Student: A serine in an Asp-Ser motif, where acyl carrier proteins typically hold their phosphopantetheine arm, marks this site. The target is a putative acyl carrier protein from Termititenax, and the binder is an antibody Fv.

Target sequence: MSIKETIQKTIKEHFAAFYKKPLAPGDNLFAQGVLDSMGIVGLITYLEEKLQAVIEPEDITEENFATIETIAALVQKKIK

Starting design: VH: QVQLVQSGPEVKKPGTSMKISCKASGFDSTDLAIQWVRQARGQRLEWIGWIALGLGYKNYAQKFQERVTITRDMSTSTAYMELSSLRSEDTAVYYCAARDDFPPAKQYWGQGTLVTVSS VL: DIQMTQSPSSLSASVGDRVTITCRASQSIGSALNWYQQKPGRAPKLLIYAASNLQSGVPSRFSGSGSGTDFTLTISSLQPEDFATYYCQQSFKFPLTFGQGTKLEIK

Computed backbone of the complex, before any changes:
């Protein structure tokens, strides 16, 4: 399993804990109502704990957190 | 026993500031986003902003940007919301809210704090 | 900001009725729509998240539907404890915004 596939799987597992409908990697998480201001902190902490990805304040943008794909791309940059 | 407990009601004069506390206890989440929402009598709910208790990230609605300050104290799991230059239209019940990200991922609200601005 | 408009502003209904409340967003928000119930002097209570997902502990007579700009909250058989004010709220974009509310009263 590639590092990219591992990152996406880990992100999906976070959302599967509280969102029971299918999520495709390109689905907009805000538009689906899966991610909002209350959920961003939980996700960031989860990514740091599970993947060692430290998210900086400037990384917290609608574009970067729009989909599982974009979150995974951000995480991959952070875990060198 | 998950809860958010807010400070008590306040009566303020126009032009002064008010500061409300919101203490979180019993949450299993590793961090919490505390949101602040207000509601004037007979009006809709209005979102003010949020803060992450642990990480410290925050964001304000543009309407409040010039007058609101949201802070936190990690050691007591408490968020604070301060609104300056108070006017009569700031009279409202102020709520804090957060979601526990552990299943069943419930949303919790503080009991509300009535702030009355009158001369 | 994304404006949320609810209809009707108030309605009267009897126990056992089917009740429908609608919410329109000023732009597409996908399914990023929550429904809240609020009783006088109480904090809001989340009923529906992501347009159609029932929050844990909420009775199954509540349901939500819609996507894009038009959303509906339905109560299939109204109970005495359901008389309250209902709000929709978009979670698509900051600032988060609420509808003006729908007051549901006993007929």
């Amino acid at each position: 399993m590639s590092i990219k596939e591992t990152i996406q799987k880990t992100i999906k597992e976070h959302f599967a804990a509280f969102y029971k409908k299918p999520l495709a990697p390109g689905d907009n998480l805000f538009a689906q109502g899966v991610l909002d201001s209350m959920g961003i902190v939980g996700l960031i902490t989860y990514l740091e704990e599970k993947l060692q990805a430290v998210i900086e304040p400037e990384d917290i943008t609608e574009e970067n957190f729009a989909t599982i794909e974009t979150i995974a791309a951000l995480v991959q940059k952070k875990i060198k | 026993q998950v809860q958010l407990v807010q400070s008590g009601p306040e009566v303020k004069k126009p032009g002064t500031s008010m500061k409300i506390s919101c203490k979180a206890s019993g949450f299993d989440s590793t961090d919490l986003a505390i949101q602040w929402v207000r509601q004037a009598r007979g009006q809709r709910l209005e979102w003010i902003g949020w803060i992450a208790l642990g990480l410290g990230y925050k964001n304000y609605a543009q309407k409040f940007q010039e007058r609101v300050t949201i802070t936190r104290d990690m050691s007591t799991s408490t968020a604070y919301m301060e609104l300056s230059s108070l006017r009569s239209e700031d009279t409202a019940v102020y709520y804090c809210a957060a979601r526990d990200d552990f299943p069943p991922a419930k949303q919790y609200w503080g009991q509300g704090t009535l702030v009355t601005v009158s001369s | 900001d994304i404006q949320m408009t609810q209809s009707p502003s108030s309605l009267s209904a009897s126990v056992g009725d089917r009740v429908t409340i609608t919410c329109r967003a000023s732009q597409s928000i996908g399914s990023a729509l929550n429904w809240y119930q609020q009783k006088p002097g109480r904090a809001p209570k989340l009923l529906i998240y992501a347009a159609s997902n029932l929050q844990s502990g909420v009775p199954s007579r509540f349901s939500g539907s819609g996507s894009g700009t038009d959303f509906t909250l339905t109560i299939s058989s109204l109970q005495p404890e359901d008389f309250a004010t209902y709000y929709c709220q978009q979670s698509f974009k900051f600032p988060l915004t609420f509808g003006q509310g729908t007051k549901l009263e006993i007929k």

Tutor: All structures and binding effects here are computed estimates, with no experimental test behind them. H: and L: mark the antibody's heavy and light chains, and unprefixed residues are the target's. Numbering runs sequentially along each chain. Each variant is compared with the reference, the best design so far.

Student: Does H:A105L improve binding to the target?

Tutor: No, it is predicted to be roughly neutral. In CDR-H3, H:Ala105 only grazes target Phe18. The longer leucine packs against that ring, but the added contact brings no clear benefit, so the starting design remains the reference.

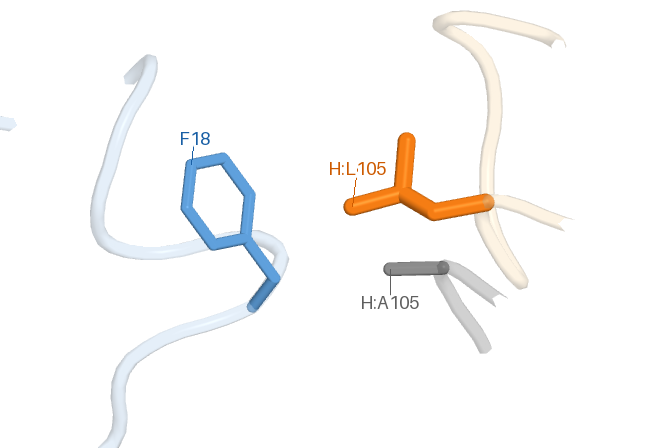
H:A105L beside target Phe18, with the old side chain gray, the new one orange and the target's residues blue. Each close-up shows one of several predicted models, with close polar atoms joined by dashes; a bond that most other predictions lack is treated as absent in the text.

Student: Does H:A97S/H:R99Q reduce affinity?

Tutor: No, predicted affinity seems steady. In CDR-H3, either residue at H:97 just brushes Met38. Glutamine at H:99 keeps arginine's packing against Met38 but, being uncharged, gives up the salt bridge to Asp36. CDR-H2 also loses contacts with Val41, Ile44 and Ile55. The contacts don't explain why these losses are tolerated, and neither substitution is kept.

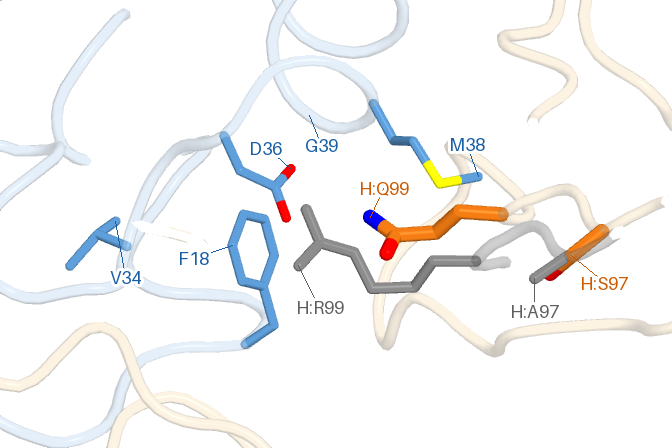
H:A97S/H:R99Q with target Asp36, Met38 and Gly39.

Student: How does predicted affinity change with L:Y49V?

Tutor: It holds steady. This framework tyrosine makes only glancing contact with Phe18, and the smaller valine has no consistent target contact. H:Asp31 also comes away from Val41. The ring probably contributes little, and the reference stays.

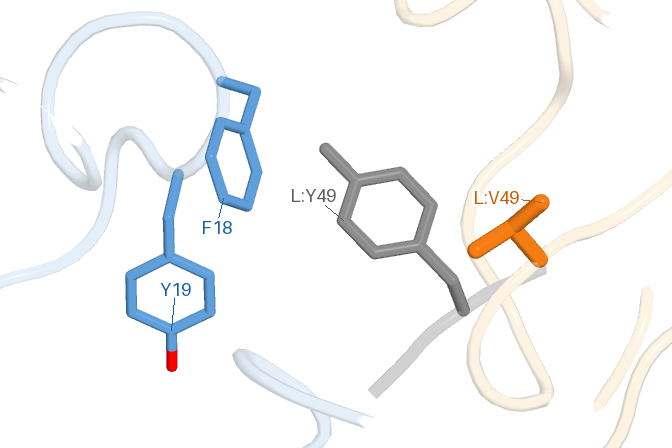
L:Y49V with target Phe18 and Tyr19.

Student: Does L:F92Y favor or disfavor binding?

Tutor: It does neither in the predictions. In CDR-L3, phenylalanine lies against target Phe30 and Ala31, whereas tyrosine keeps only Phe30. Elsewhere, H:Pro103 loses Ala17. Either aromatic ring seems adequate beside Phe30, and phenylalanine stays.

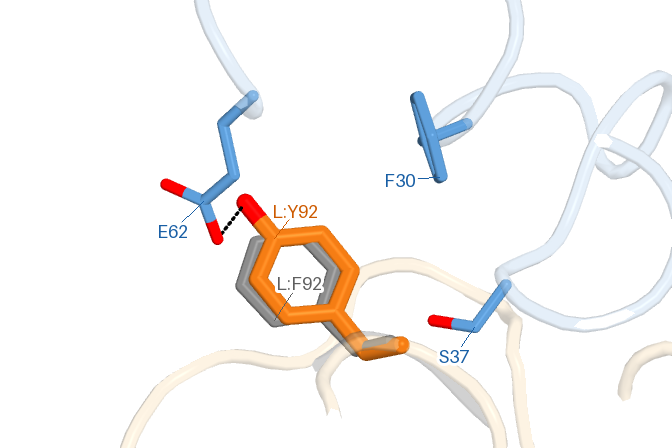
L:F92Y near target Phe30, Ser37 and Glu62, with the old binder laid onto the new pose.

Student: Could you say whether H:L55I is a favorable change?

Tutor: It is predicted to be neutral. Leucine and isoleucine, hydrophobic and equal in size, both rest on Ile44 from CDR-H2, which may be why they are interchangeable. H:Ala52 loses Val41 and L:Ser31 loses Gln32 without evident cost. The reference is unchanged.

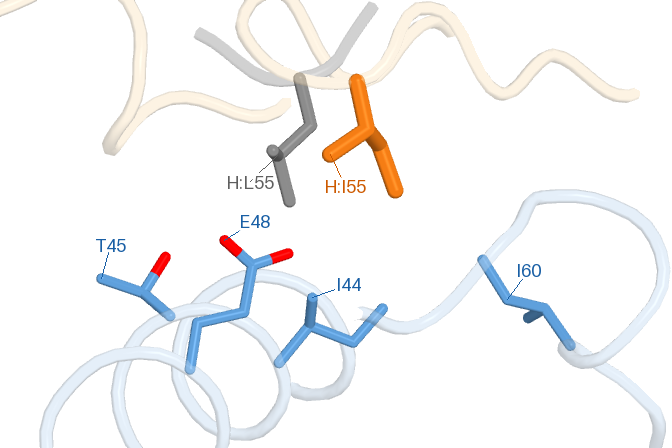
H:L55I with target Ile44, Thr45, Glu48 and Ile60.

Student: Does L:S31A/L:S91T improve binding?

Tutor: Yes, predicted binding improves, and this variant becomes the reference. In CDR-L3, L:Ser91 only skims Phe30, Leu35 and Asp36. Threonine hydrogen-bonds to Asp36, packs against it and forms a backbone-to-backbone hydrogen bond with Ser37. Its extra methyl may help orient the hydroxyl. In CDR-L1, alanine at L:31 drops serine's contact with Gln32, and the backbone hydrogen bond moves from target Ala31 to Phe30.

Elsewhere, L:Phe92 gains a backbone hydrogen bond to Ser37, L:Leu96 meets Met38 and H:Pro103 meets Phe18, while H:Ala33 leaves Val41 and L:Phe92 leaves target Ala31. Because the substitutions arrive together, neither can take sole credit.

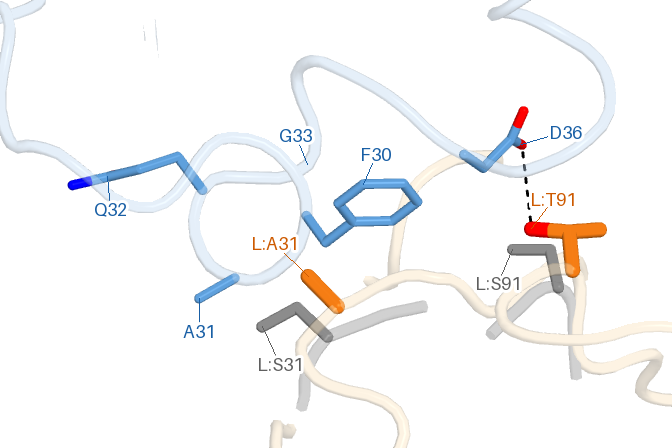
L:S31A/L:S91T near target Phe30, Ala31, Gln32 and Asp36, with the old binder laid onto the new pose.

Student: Does H:Y57L/H:R99F reduce affinity?

Tutor: Yes, predicted affinity seems to decrease. In CDR-H2, H:Tyr57 contacts Ile44, Pro57 and Ile60 and hydrogen-bonds to the backbone of Ile55. Leucine retains only Ile44 and Pro57. Phenylalanine at H:99 exchanges the Asp36 salt bridge for packing against Met38, which H:Ala33 no longer contacts. Either lost polar interaction could matter, but this variant cannot separate them. It is set aside.

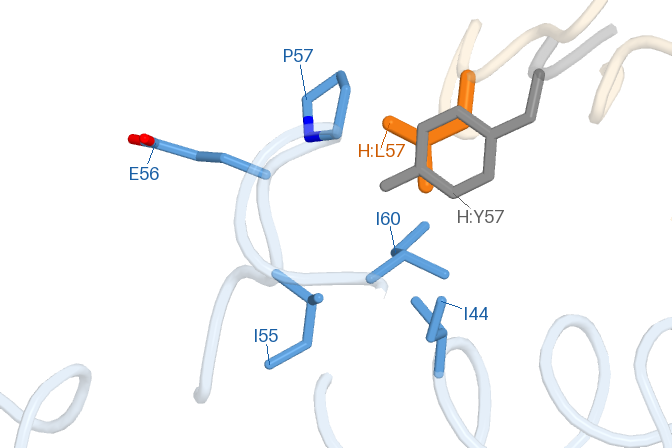
H:Y57L with target Ile44, Ile55, Pro57 and Ile60.

Student: What happens to predicted affinity with L:F92S?

Tutor: It falls. In the current reference, L:Phe92 packs against Phe30 and Glu62. Serine preserves the backbone hydrogen bond to Ser37 but loses that packing, suggesting that the large side chain itself contributes. Phenylalanine stays.

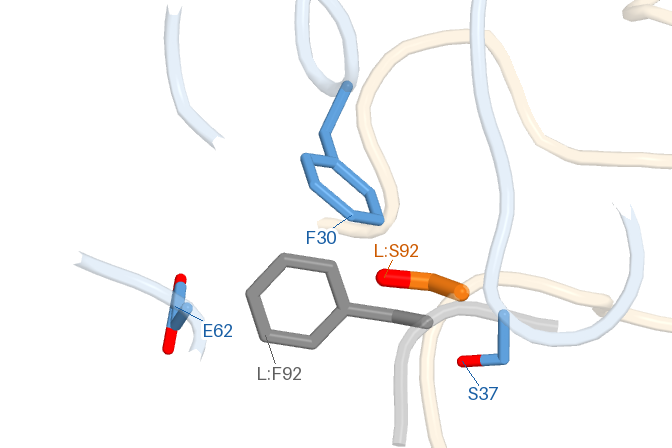
L:F92S with target Phe30, Ser37 and Glu62.

Student: Does L:T91I favor or disfavor binding?

Tutor: It strongly disfavors predicted binding. Threonine engages Asp36 and Ser37, but with isoleucine the antibody cannot be placed reliably on the target, so there are no new contacts to interpret. Replacing the hydroxyl with an ethyl group plausibly crowds Asp36 while depriving it of a hydrogen-bond partner. Threonine is retained.

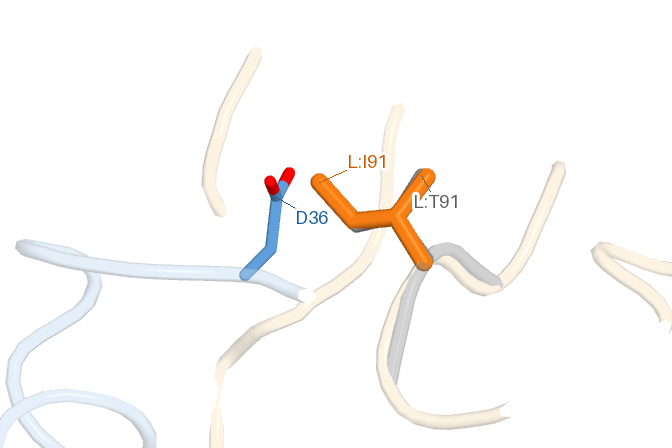
L:T91I beside target Asp36, with the variant laid onto the earlier design's pose.

Student: Is H:R99K a favorable change?

Tutor: No, it is predicted to be unfavorable. Lysine keeps the positive charge yet loses the Asp36 salt bridge and merely brushes Gly39. H:Pro103 also loses Phe18. Arginine stays, and its longer reach and broad guanidinium group may suit this pose. Since the earlier glutamine variant loses the bridge without penalty, its value may depend on the surrounding sequence.

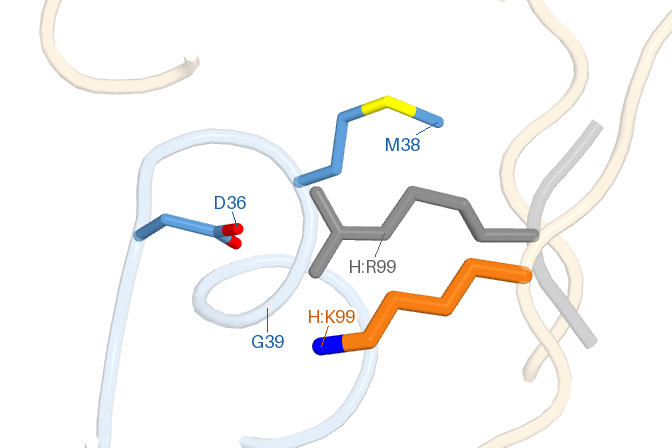
H:R99K with target Asp36, Met38 and Gly39.

Student: Does L:T91F improve binding?

Tutor: No, it makes predicted binding worse and is not kept. The ring lies against Gly33 and Asp36, but threonine's hydrogen bonds to Asp36 and Ser37 disappear. So do the bond from L:Phe92 to Ser37 and the contact of L:Leu96 with Met38. In exchange, H:Ala33 regains Val41, L:Phe92 regains target Ala31, and L:Phe94 makes a backbone hydrogen bond to Glu62. Both nonpolar replacements point to a role for the hydroxyl, though size alone cannot explain why the smaller isoleucine suffers more.

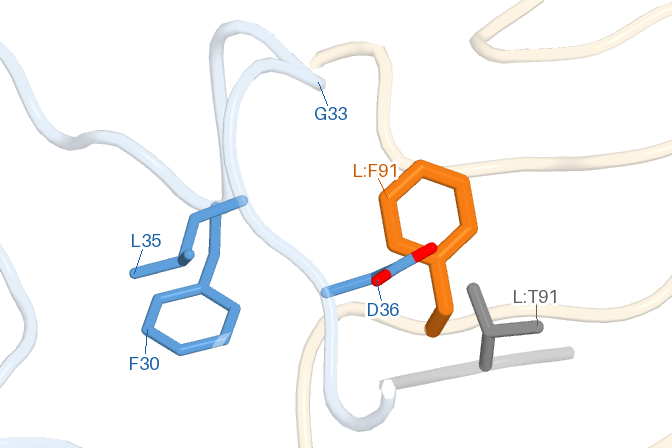
L:T91F with target Phe30, Gly33, Leu35 and Asp36.

Student: Does H:L55F/L:F92L reduce affinity?

Tutor: Yes, affinity seems to decrease in the predictions. At H:55, phenylalanine extends beyond leucine's Ile44 contact to Ile55, Glu56, Pro57 and Ile60. At L:92, leucine keeps Phe30 but loses Glu62 and the backbone hydrogen bond to Ser37. Broader contact in one place does not ensure a better interface, and the reference stands.

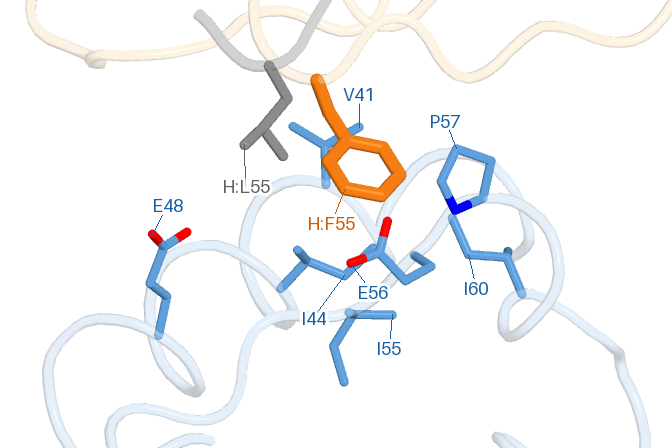
H:L55F with target Ile44, Ile55, Glu56, Pro57 and Ile60.

Student: Describe the change in predicted affinity from H:Y57D/H:P104V.

Tutor: Predicted affinity falls. Aspartate loses tyrosine's packing and its hydrogen bond to Ile55, and scarcely reaches Val41. Neither residue at H:104, in CDR-H3, contacts the target consistently. The pose shifts, separating H:Ala52 from Val41, H:Leu55 from Ile44 and H:Pro103 from Phe18. A short, charged side chain probably suits this hydrophobic patch poorly, but removing proline could also alter CDR-H3. Neither is carried forward.

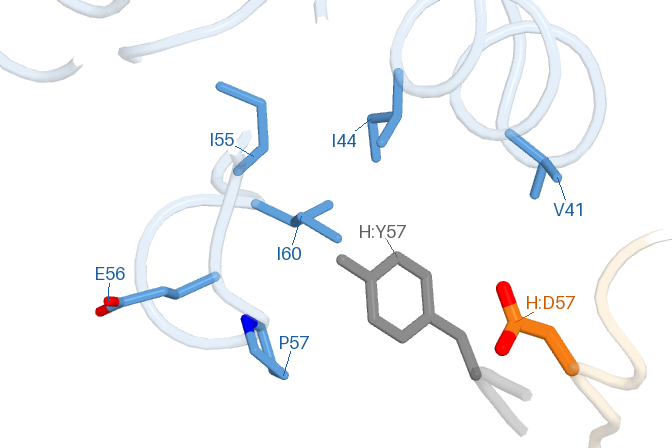
H:Y57D with target Val41, Ile44, Ile55, Pro57 and Ile60.

Student: Does L:F92L alone favor or disfavor binding?

Tutor: It is predicted to disfavor binding. Leucine again holds Phe30 while losing Glu62 and the Ser37 hydrogen bond, so hydrophobicity alone seems not to replace the ring. This substitution could account for the decline in its earlier pairing, leaving the effect of H:L55F uncertain. The reference stays.

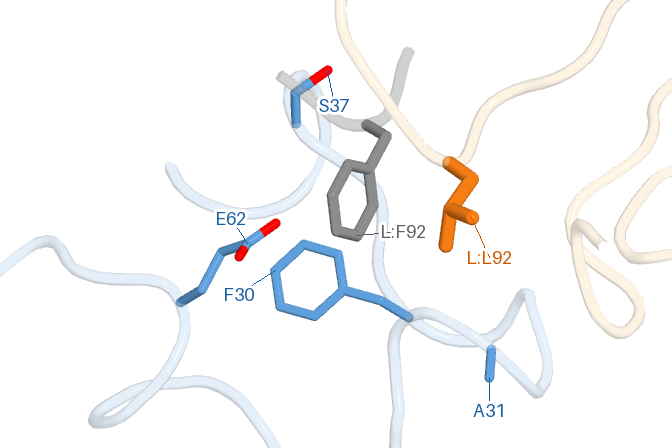
L:F92L with target Phe30, Ala31, Ser37 and Glu62.

Student: Could you say whether L:G30Y is favorable?

Tutor: Yes, it is predicted to be highly favorable, and the variant becomes the reference. In CDR-L1, glycine hardly touches target Phe30 and Ala31. Tyrosine packs against both, as well as Asn28 and Glu62, and hydrogen-bonds to Glu62. A ring with a polar tip appears well matched to this mixed surface. The gain comes even though H:Tyr57 loses Pro57 and Ile60.

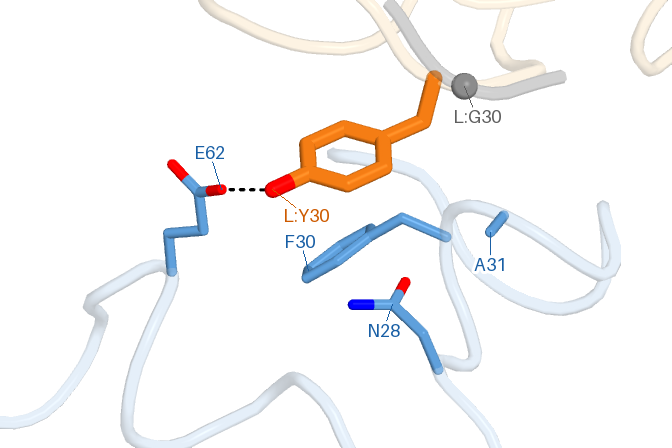
L:G30Y with target Asn28, Phe30, Ala31 and Glu62.

Student: Does H:F102Y improve binding?

Tutor: No, the prediction is roughly neutral. In CDR-H3, phenylalanine grazes Ala17, whereas tyrosine settles against Phe18. As with H:A105L, added contact there makes little difference, and the substitution is not kept.

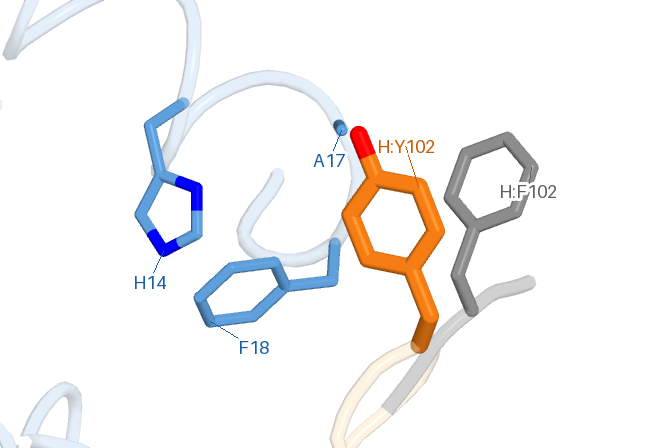
H:F102Y with target His14, Ala17 and Phe18.

Student: Which design is best overall?

Tutor: The one carrying L:G30Y/L:S31A/L:S91T. Its predicted binding is far better than the starting design's, with moderate confidence in the modeled interface.

Final design: VH: QVQLVQSGPEVKKPGTSMKISCKASGFDSTDLAIQWVRQARGQRLEWIGWIALGLGYKNYAQKFQERVTITRDMSTSTAYMELSSLRSEDTAVYYCAARDDFPPAKQYWGQGTLVTVSS VL: DIQMTQSPSSLSASVGDRVTITCRASQSIYAALNWYQQKPGRAPKLLIYAASNLQSGVPSRFSGSGSGTDFTLTISSLQPEDFATYYCQQTFKFPLTFGQGTKLEIK

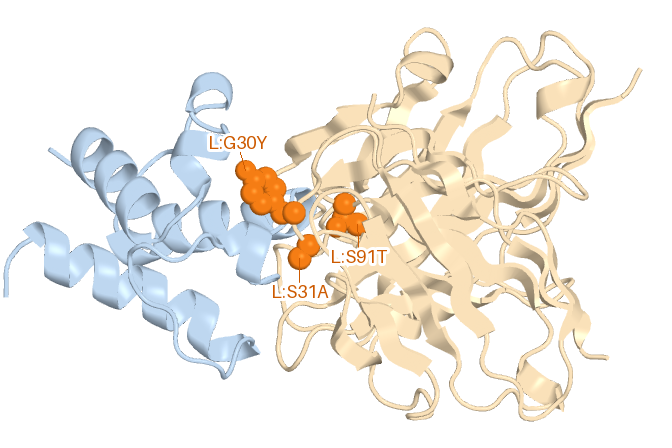
The whole final complex, with the target pale blue, the binder pale orange and the side chains that differ from the start as orange spheres.

Student: What does this target want from a binder?

Tutor: The predictions favor polar partners for Asp36: a small hydroxyl-bearing threonine at L:91, whose backbone also bonds to Ser37, and arginine at H:99. Around Phe30 and Glu62 they favor aromatic rings, L:Tyr30 and L:Phe92, beside the backbone bond from L:Ala31 to Phe30. Hydrophobic packing supports these, with L:Phe94 and L:Leu96 on Met38, H:Trp50 and H:Ala52 on Val41, and H:Tyr57 on Ile44.

They argue against isoleucine or phenylalanine at L:91, serine or leucine at L:92, and lysine at H:99. Replacing H:Tyr57 also looks risky, though that evidence comes only from paired substitutions. Extra packing against Phe18 alone offers no clear predicted gain.